The target was the NTF2-related export protein from Brachionus, possibly just one domain of it: MTDKLTVDQGREIGNAFVQAYYNIFDNGPRENLSNFYVPDSETSQMSFEGNLVKGQQAIVEKLRNLSFQKVTRMITAVDTQTTVENGIMIYVIGRLQTDSDPAHSFTQSFYLRNSNNTWFILNESFRLLVHNI

The starting binder was a nanobody of 113 residues: EVQLVESGGGVVQPGGSLRLSCVASRITISTLAMAWYRQTPGNQRDWLATIFSSGSTNYADSVKGRFTVSRDNAKNTVYLQMNSLRPEDTALYYCRDILPQYWGQGTLVTVSS

The two are predicted to dock like this:
């Protein structure tokens, strides 16, 4: 990385990432998300409903094996911040409905890092907000 | 399908100039950050330049001052103006949107002395 990101550049990257990630997640084969994770390592980590999954291959396998077929998603807010080491923190709040299940609020966070000006997910967390059943 | 098609490569003498083009289809680039990369045989692709939707730009140190990235949103096209070319600039040149990291076919630039 030769240039430091401005705040506006970081926001542009974060917004484009969220749109691309959810488009692939919701509409395409989820295997196509693999390019967002650090290749050939266990560097990328995902906490999915409290279950930690490490590494590109394991994360993609987890996503491929999610049992629902259809996702309807509405994004309420996306907060993006640049970090002191040219990382990007992203927080997403919204609602989603899988198949014919009731819609739920969700939160999802991403931490992106750059290598050769390519952005990868290092850390990711996902939660449905369904505690008060 | 989203496609990015690079063109404008060719053979040029050291000190010469070329302008590469990247035409996008099935996506509108006016809201996207777009970047140029190059690759020599046996090496990974190296980032060169990024242009953001605002028009702001970032450059790798190796090309700063010699290369200029620009965009024409009406033509859905990104350009790379390459000046003061050197033999070490010989490479296959690629454009892409900054995410989701799709690659085009590339355009070959040869700087021969």

The site lay mainly on the target's helices, taking in Q9, E12, I13, A16, F17 and F36, along with W119 from a strand and loop residues such as D3 and N117. The nanobody's CDR2 met the polar end around the target's Q9 and E12, while CDR3 covered the hydrophobic residues. Both chains are numbered sequentially, without an antibody numbering scheme. Every structure and binding effect described here was computed, not measured. Each step was compared with the incumbent, the best design up to that point.

The first step combined F52H in CDR2 with P100V in CDR3. F52 had rested against the target's Q9, E12 and I13, and P100 against its F36. The variant ranked far worse, and the starting design stayed. No reliable pose emerged. Histidine is smaller and more polar than phenylalanine, and valine frees a backbone that proline restrains, so either could have been responsible.

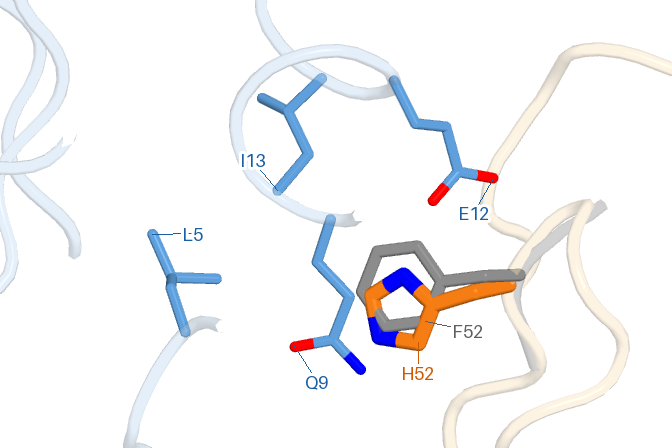
F52H beside the target's L5, Q9, E12 and I13, with the old side chain gray, the new one orange and target residues blue. These views use one predicted model apiece and draw its polar contacts as dashes; some don't hold up in repeat predictions, and the text doesn't count them.

Next came N58D in CDR2 and Q101T in CDR3. N58 had lain against the target's D3, while Q101 only grazed its N35. Predicted affinity was much lower, and the complex could not be modelled with confidence. A carboxylate placed beside the target's D3 may have been repelled, though the two substitutions were not separated.

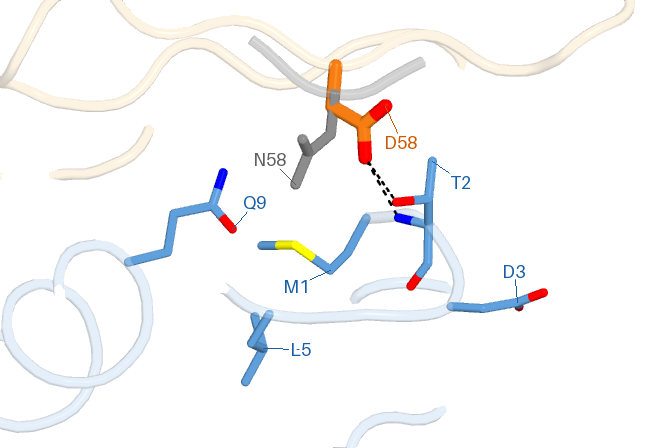
N58D near the target's D3, L5 and Q9.

F52E and S56Q then altered two CDR2 residues, the ring over the target's Q9, E12 and I13 and the serine hydrogen-bonded to its Q9. This pair was predicted to be very harmful, and left the binder's placement uncertain. Glutamate would plausibly suit neither the hydrophobic I13 nor the acidic E12 of the target, and glutamine might overreach the serine's bond.

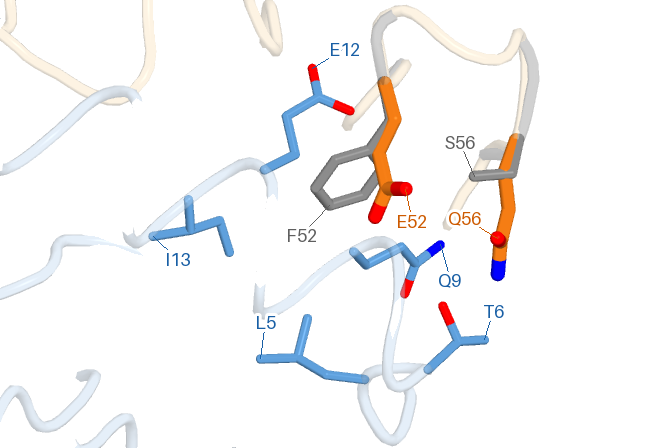
F52E and S56Q, laid onto the earlier design's pose, with the target's Q9, E12 and I13.

The following step paired L32R in CDR1 with N58H. L32 had only brushed the target's E12, and N58 had contacted its D3. The design was predicted to bind far worse. Arginine near a glutamate looks attractive on paper, but without a dependable pose there was no evidence of a salt bridge, nor of which substitution did the damage.

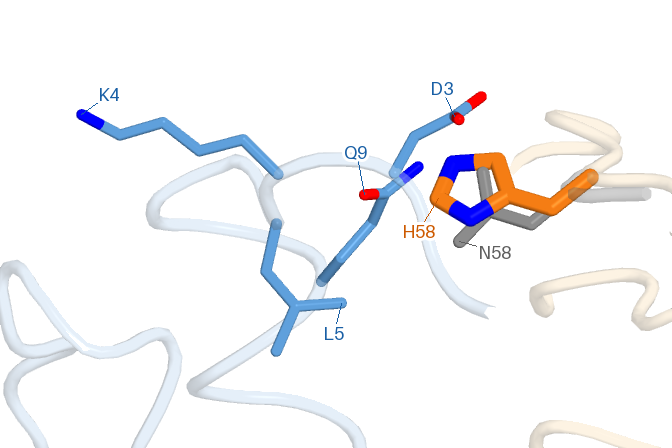
N58H with the target's D3, K4, L5 and Q9.

F52T and S56Y returned to the ring on the target's Q9, E12 and I13 and the neighboring hydrogen bond to its Q9. The result ranked far below the incumbent, again with no settled pose. Threonine probably covered too little of the helix, and a ring at binder position 56 apparently could not compensate.

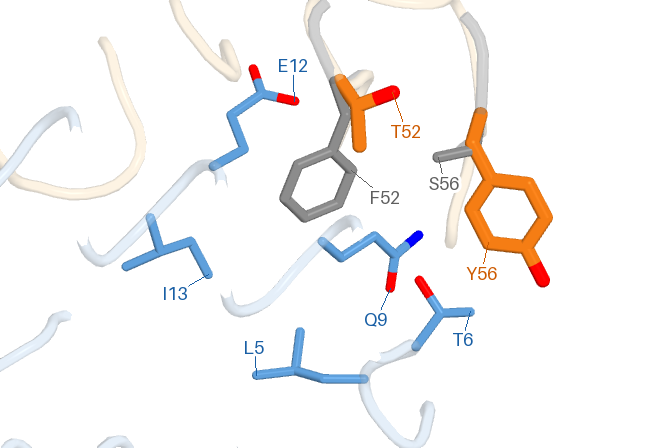
F52T and S56Y, superimposed on the earlier design's pose, beside the target's Q9, E12 and I13.

N58L and P100S replaced the binder residues lying against the target's D3 and F36, respectively. Predicted affinity was lower, and the new contacts could not be assigned reliably. Leucine brought a nonpolar group to a polar area and serine brought a polar group to an aromatic one, so both were possible mismatches.

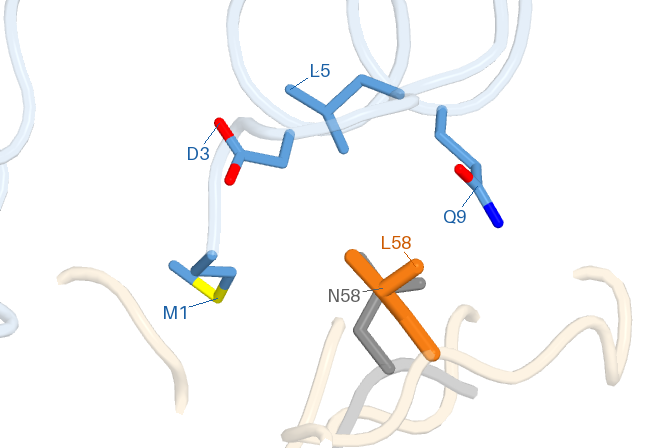
N58L among the target's M1, D3, L5 and Q9.

L32S came with L99R in CDR3. L32 had made little contact with the target's E12, whereas L99 had sat on its A16 and F17. This variant ranked worse, so the starting design remained the incumbent. The pose was unresolved, but putting a charge against that hydrophobic surface seemed the likelier cost.

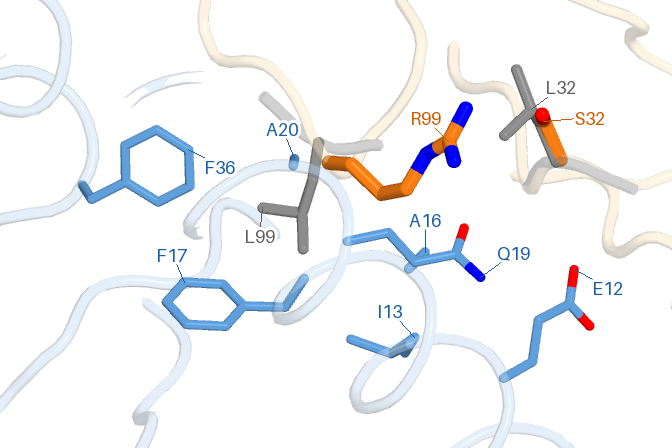
L99R and L32S, with the target's E12, A16, F17 and A20.

I98L and L99F changed adjacent CDR3 residues. I98 had touched the target's I13 and W119, and L99 its A16 and F17. The design was predicted to bind far better and became the incumbent. L98 kept only the target's I13, but F99 reached across I13, A16, F17, A20, F36 and W119. The binder's P100 lost contact with the target's F36, and its Y37 lost a hydrogen bond to the target's T118. The larger ring probably filled the hydrophobic patch more completely, although the gain belonged to the pair, and both were carried forward.

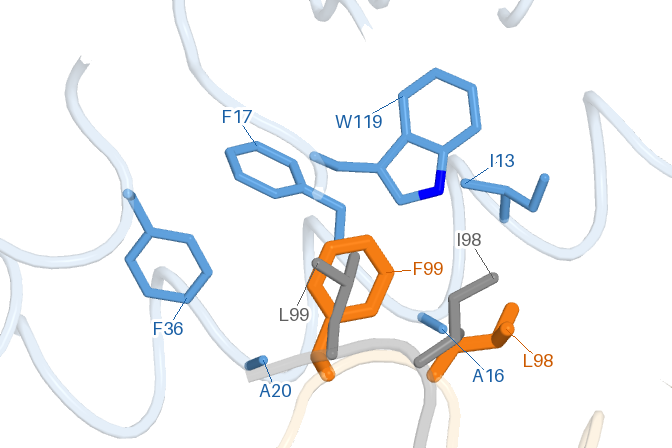
L99F and I98L against the target's I13, A16, F17, A20, F36 and W119.

On that background, CDR2 received F52W and S54D. F52 still covered the target's Q9, E12 and I13, and S54 lay at the fringe of its E12. The pair was predicted to be harmful and was dropped. W52 kept the old contacts and added the target's M1, while D54 made no lasting contact. The binder's S56 and N58 both lost hydrogen bonds to the target's Q9, and N58 also left its D3. The bulky indole may have displaced these neighbors, or the aspartate may have been repelled by the target's E12.

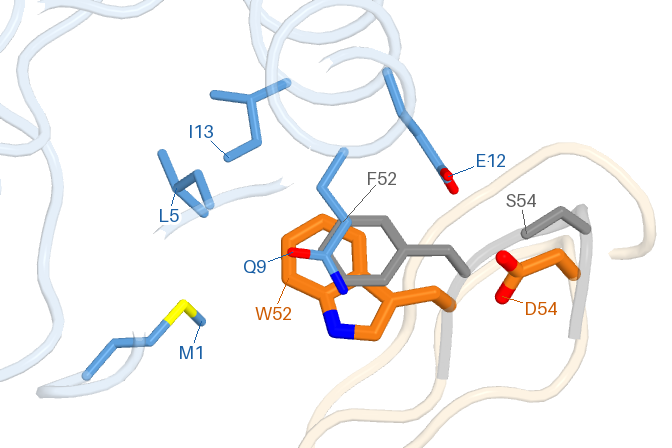
F52W and S54D near the target's M1, Q9, E12 and I13.

F52S was then tried with T57I, also in CDR2. F52 had its usual footing on the target's Q9, E12 and I13, while T57 scarcely met its D3 and Q9. Predicted affinity fell sharply, and no convincing complex was found. Losing the ring's surface was the more plausible cause, given how peripheral T57 had been.

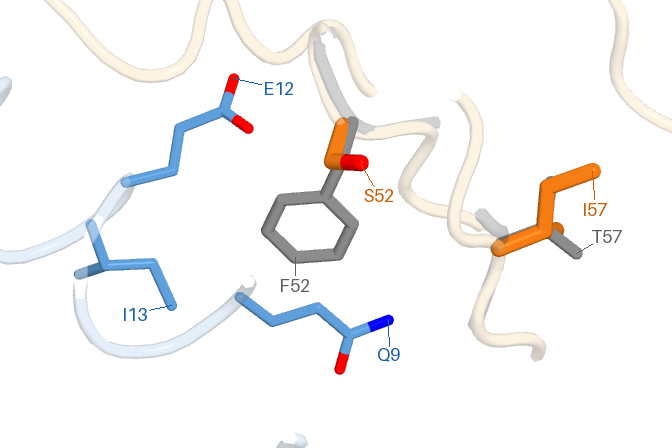
F52S and T57I, placed on the earlier design's pose, with the target's Q9, E12 and I13.

F52L and N58D followed. Beside F52 on the target's Q9, E12 and I13, the incumbent's N58 touched the target's D3 and hydrogen-bonded to its Q9. The variant ranked far worse and had no trustworthy pose. Leucine may have been a poor stand-in for a flat ring, but N58D had already appeared in a much poorer variant and could have accounted for the loss.

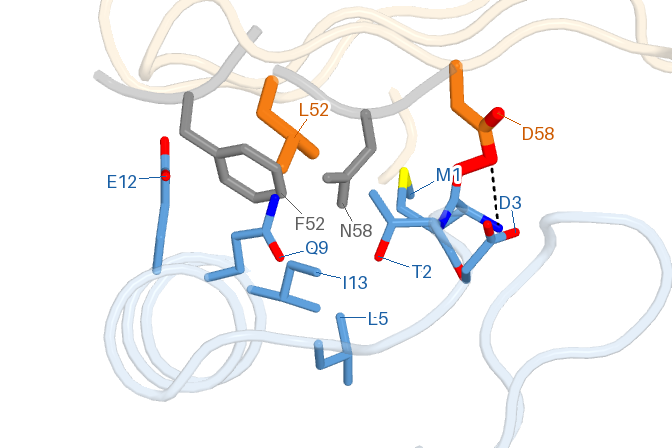
F52L and N58D alongside the target's D3, Q9, E12 and I13.

Another step joined Y59E in CDR2 to L98F. The backbone of Y59 had hydrogen-bonded to the target's T2, and L98 had rested on its I13. This design was predicted to bind worse and was set aside. E59 merely skimmed the target's D3, while F98 contacted its I13 and W119. The binder's Y37 and T50 picked up the target's N117 and M1, respectively, but F99 lost the target's A20. A second ring may have nudged F99 out of place, or the new acid may have been unwelcome near the target's D3.

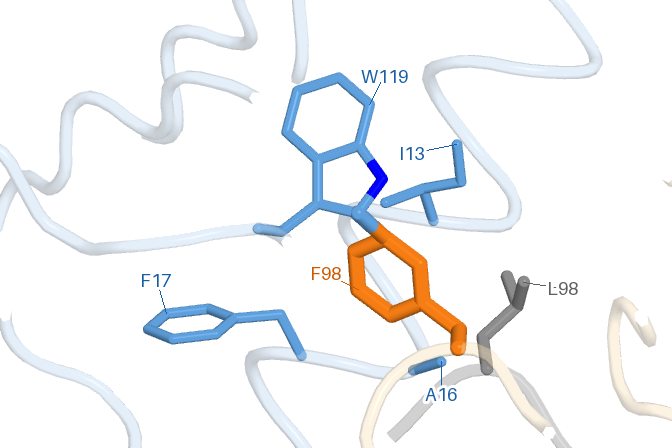
L98F with the target's I13, A16, F17 and W119.

T31P in CDR1 was combined with F52Y. T31 had been marginally in touch with the target's E12, and F52 lay on its Q9, E12 and I13. The pair was predicted to be harmless, ranking about level with the incumbent, which was retained. Both new residues kept their predecessors' contacts, though the binder's N58 lost the target's D3. Tyrosine presumably preserved the fit of the six-membered ring.

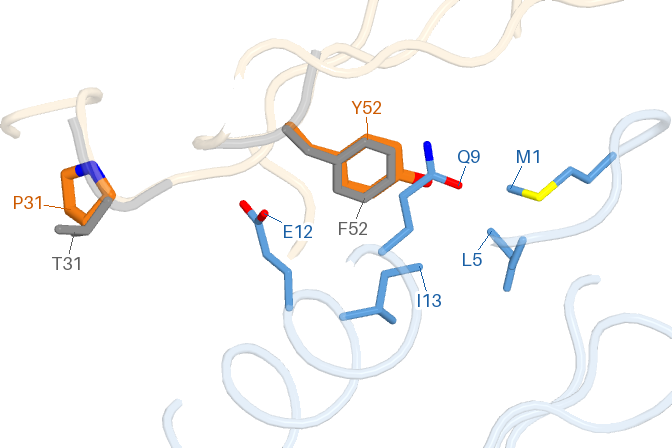
F52Y and T31P by the target's Q9, E12 and I13.

L32F and Q101E came next. L32 had only glancing contact with the target's E12, and Q101 by now had no consistent partner. Predicted affinity was higher, and this design became the incumbent. F32 remained at the margin, while E101 settled against the target's I24. The binder's L98 gained the target's A16, and its N58 lost the target's D3. CDR3 may have seated more closely, but the contacts did not explain why an acid should help, or which substitution mattered.

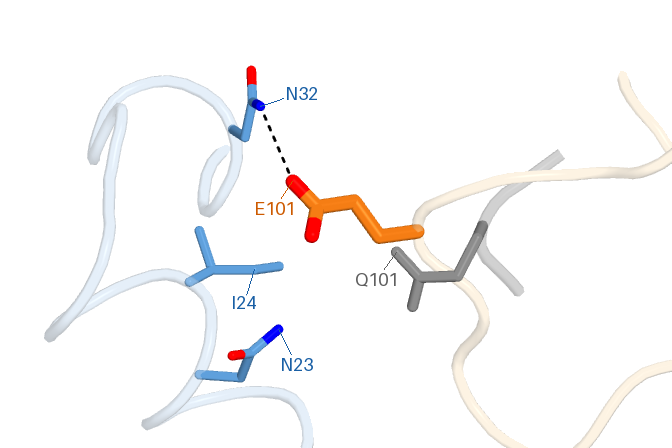
Q101E near the target's N23, I24 and N32.

S53D in CDR2 was paired with F99E. S53 had hydrogen-bonded to the target's E12 through backbone and side chain, and F99 had spanned the hydrophobic patch from the target's I13 to its W119. The variant ranked far worse, with no credible pose, and was discarded. One acid likely faced the target's E12 while the other replaced a well-packed ring, and either could have sufficed.

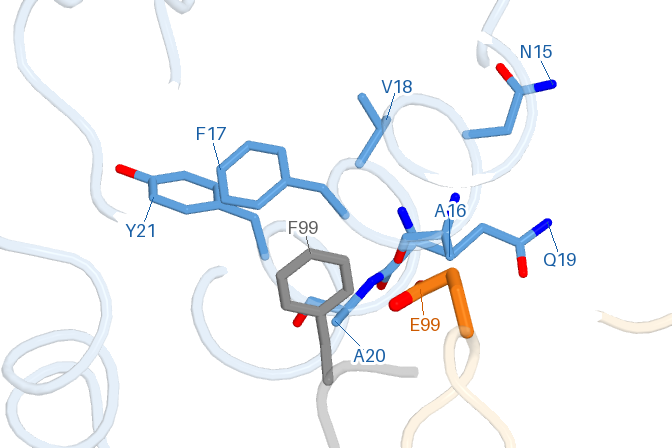
F99E, overlaid on the earlier design's pose, with the target's A16, F17 and A20.

The best design overall carried L32F, I98L, L99F and Q101E. It ranked far better than the start, and its interface was predicted with confidence.

Its sequence was: EVQLVESGGGVVQPGGSLRLSCVASRITISTFAMAWYRQTPGNQRDWLATIFSSGSTNYADSVKGRFTVSRDNAKNTVYLQMNSLRPEDTALYYCRDLFPEYWGQGTLVTVSS

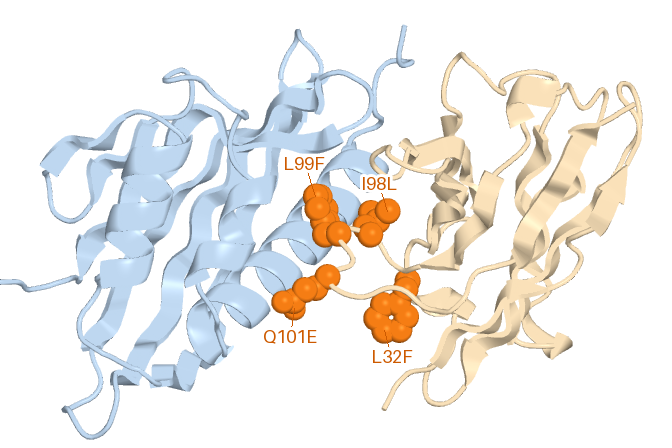
The final complex, with the target pale blue, the binder pale orange and the side chains that differ from the start as orange spheres.

For this target, the predictions favored two hydrophobic anchors on the binder: phenylalanine at 99, over the target's I13, A16, F17, A20, F36 and W119, and phenylalanine or tyrosine at 52, over its Q9, E12 and I13. Leucine suited binder position 98, and F32 and E101 were favored together. Around the anchors, the preferred designs kept small, neutral hydrogen-bonding residues, with S53 meeting the target's E12 and S56 and N58 its Q9. The binder's A33 backbone also bonded to the target's E12, and its K64 formed a salt bridge with the target's D3. The predictions argued against charge at binder position 99, smaller side chains at 52, extra bulk at 52 or 98, replacing N58, and new acids in CDR2 near the target's D3 and E12. Because substitutions always came in pairs, each of these preferences remained an inference.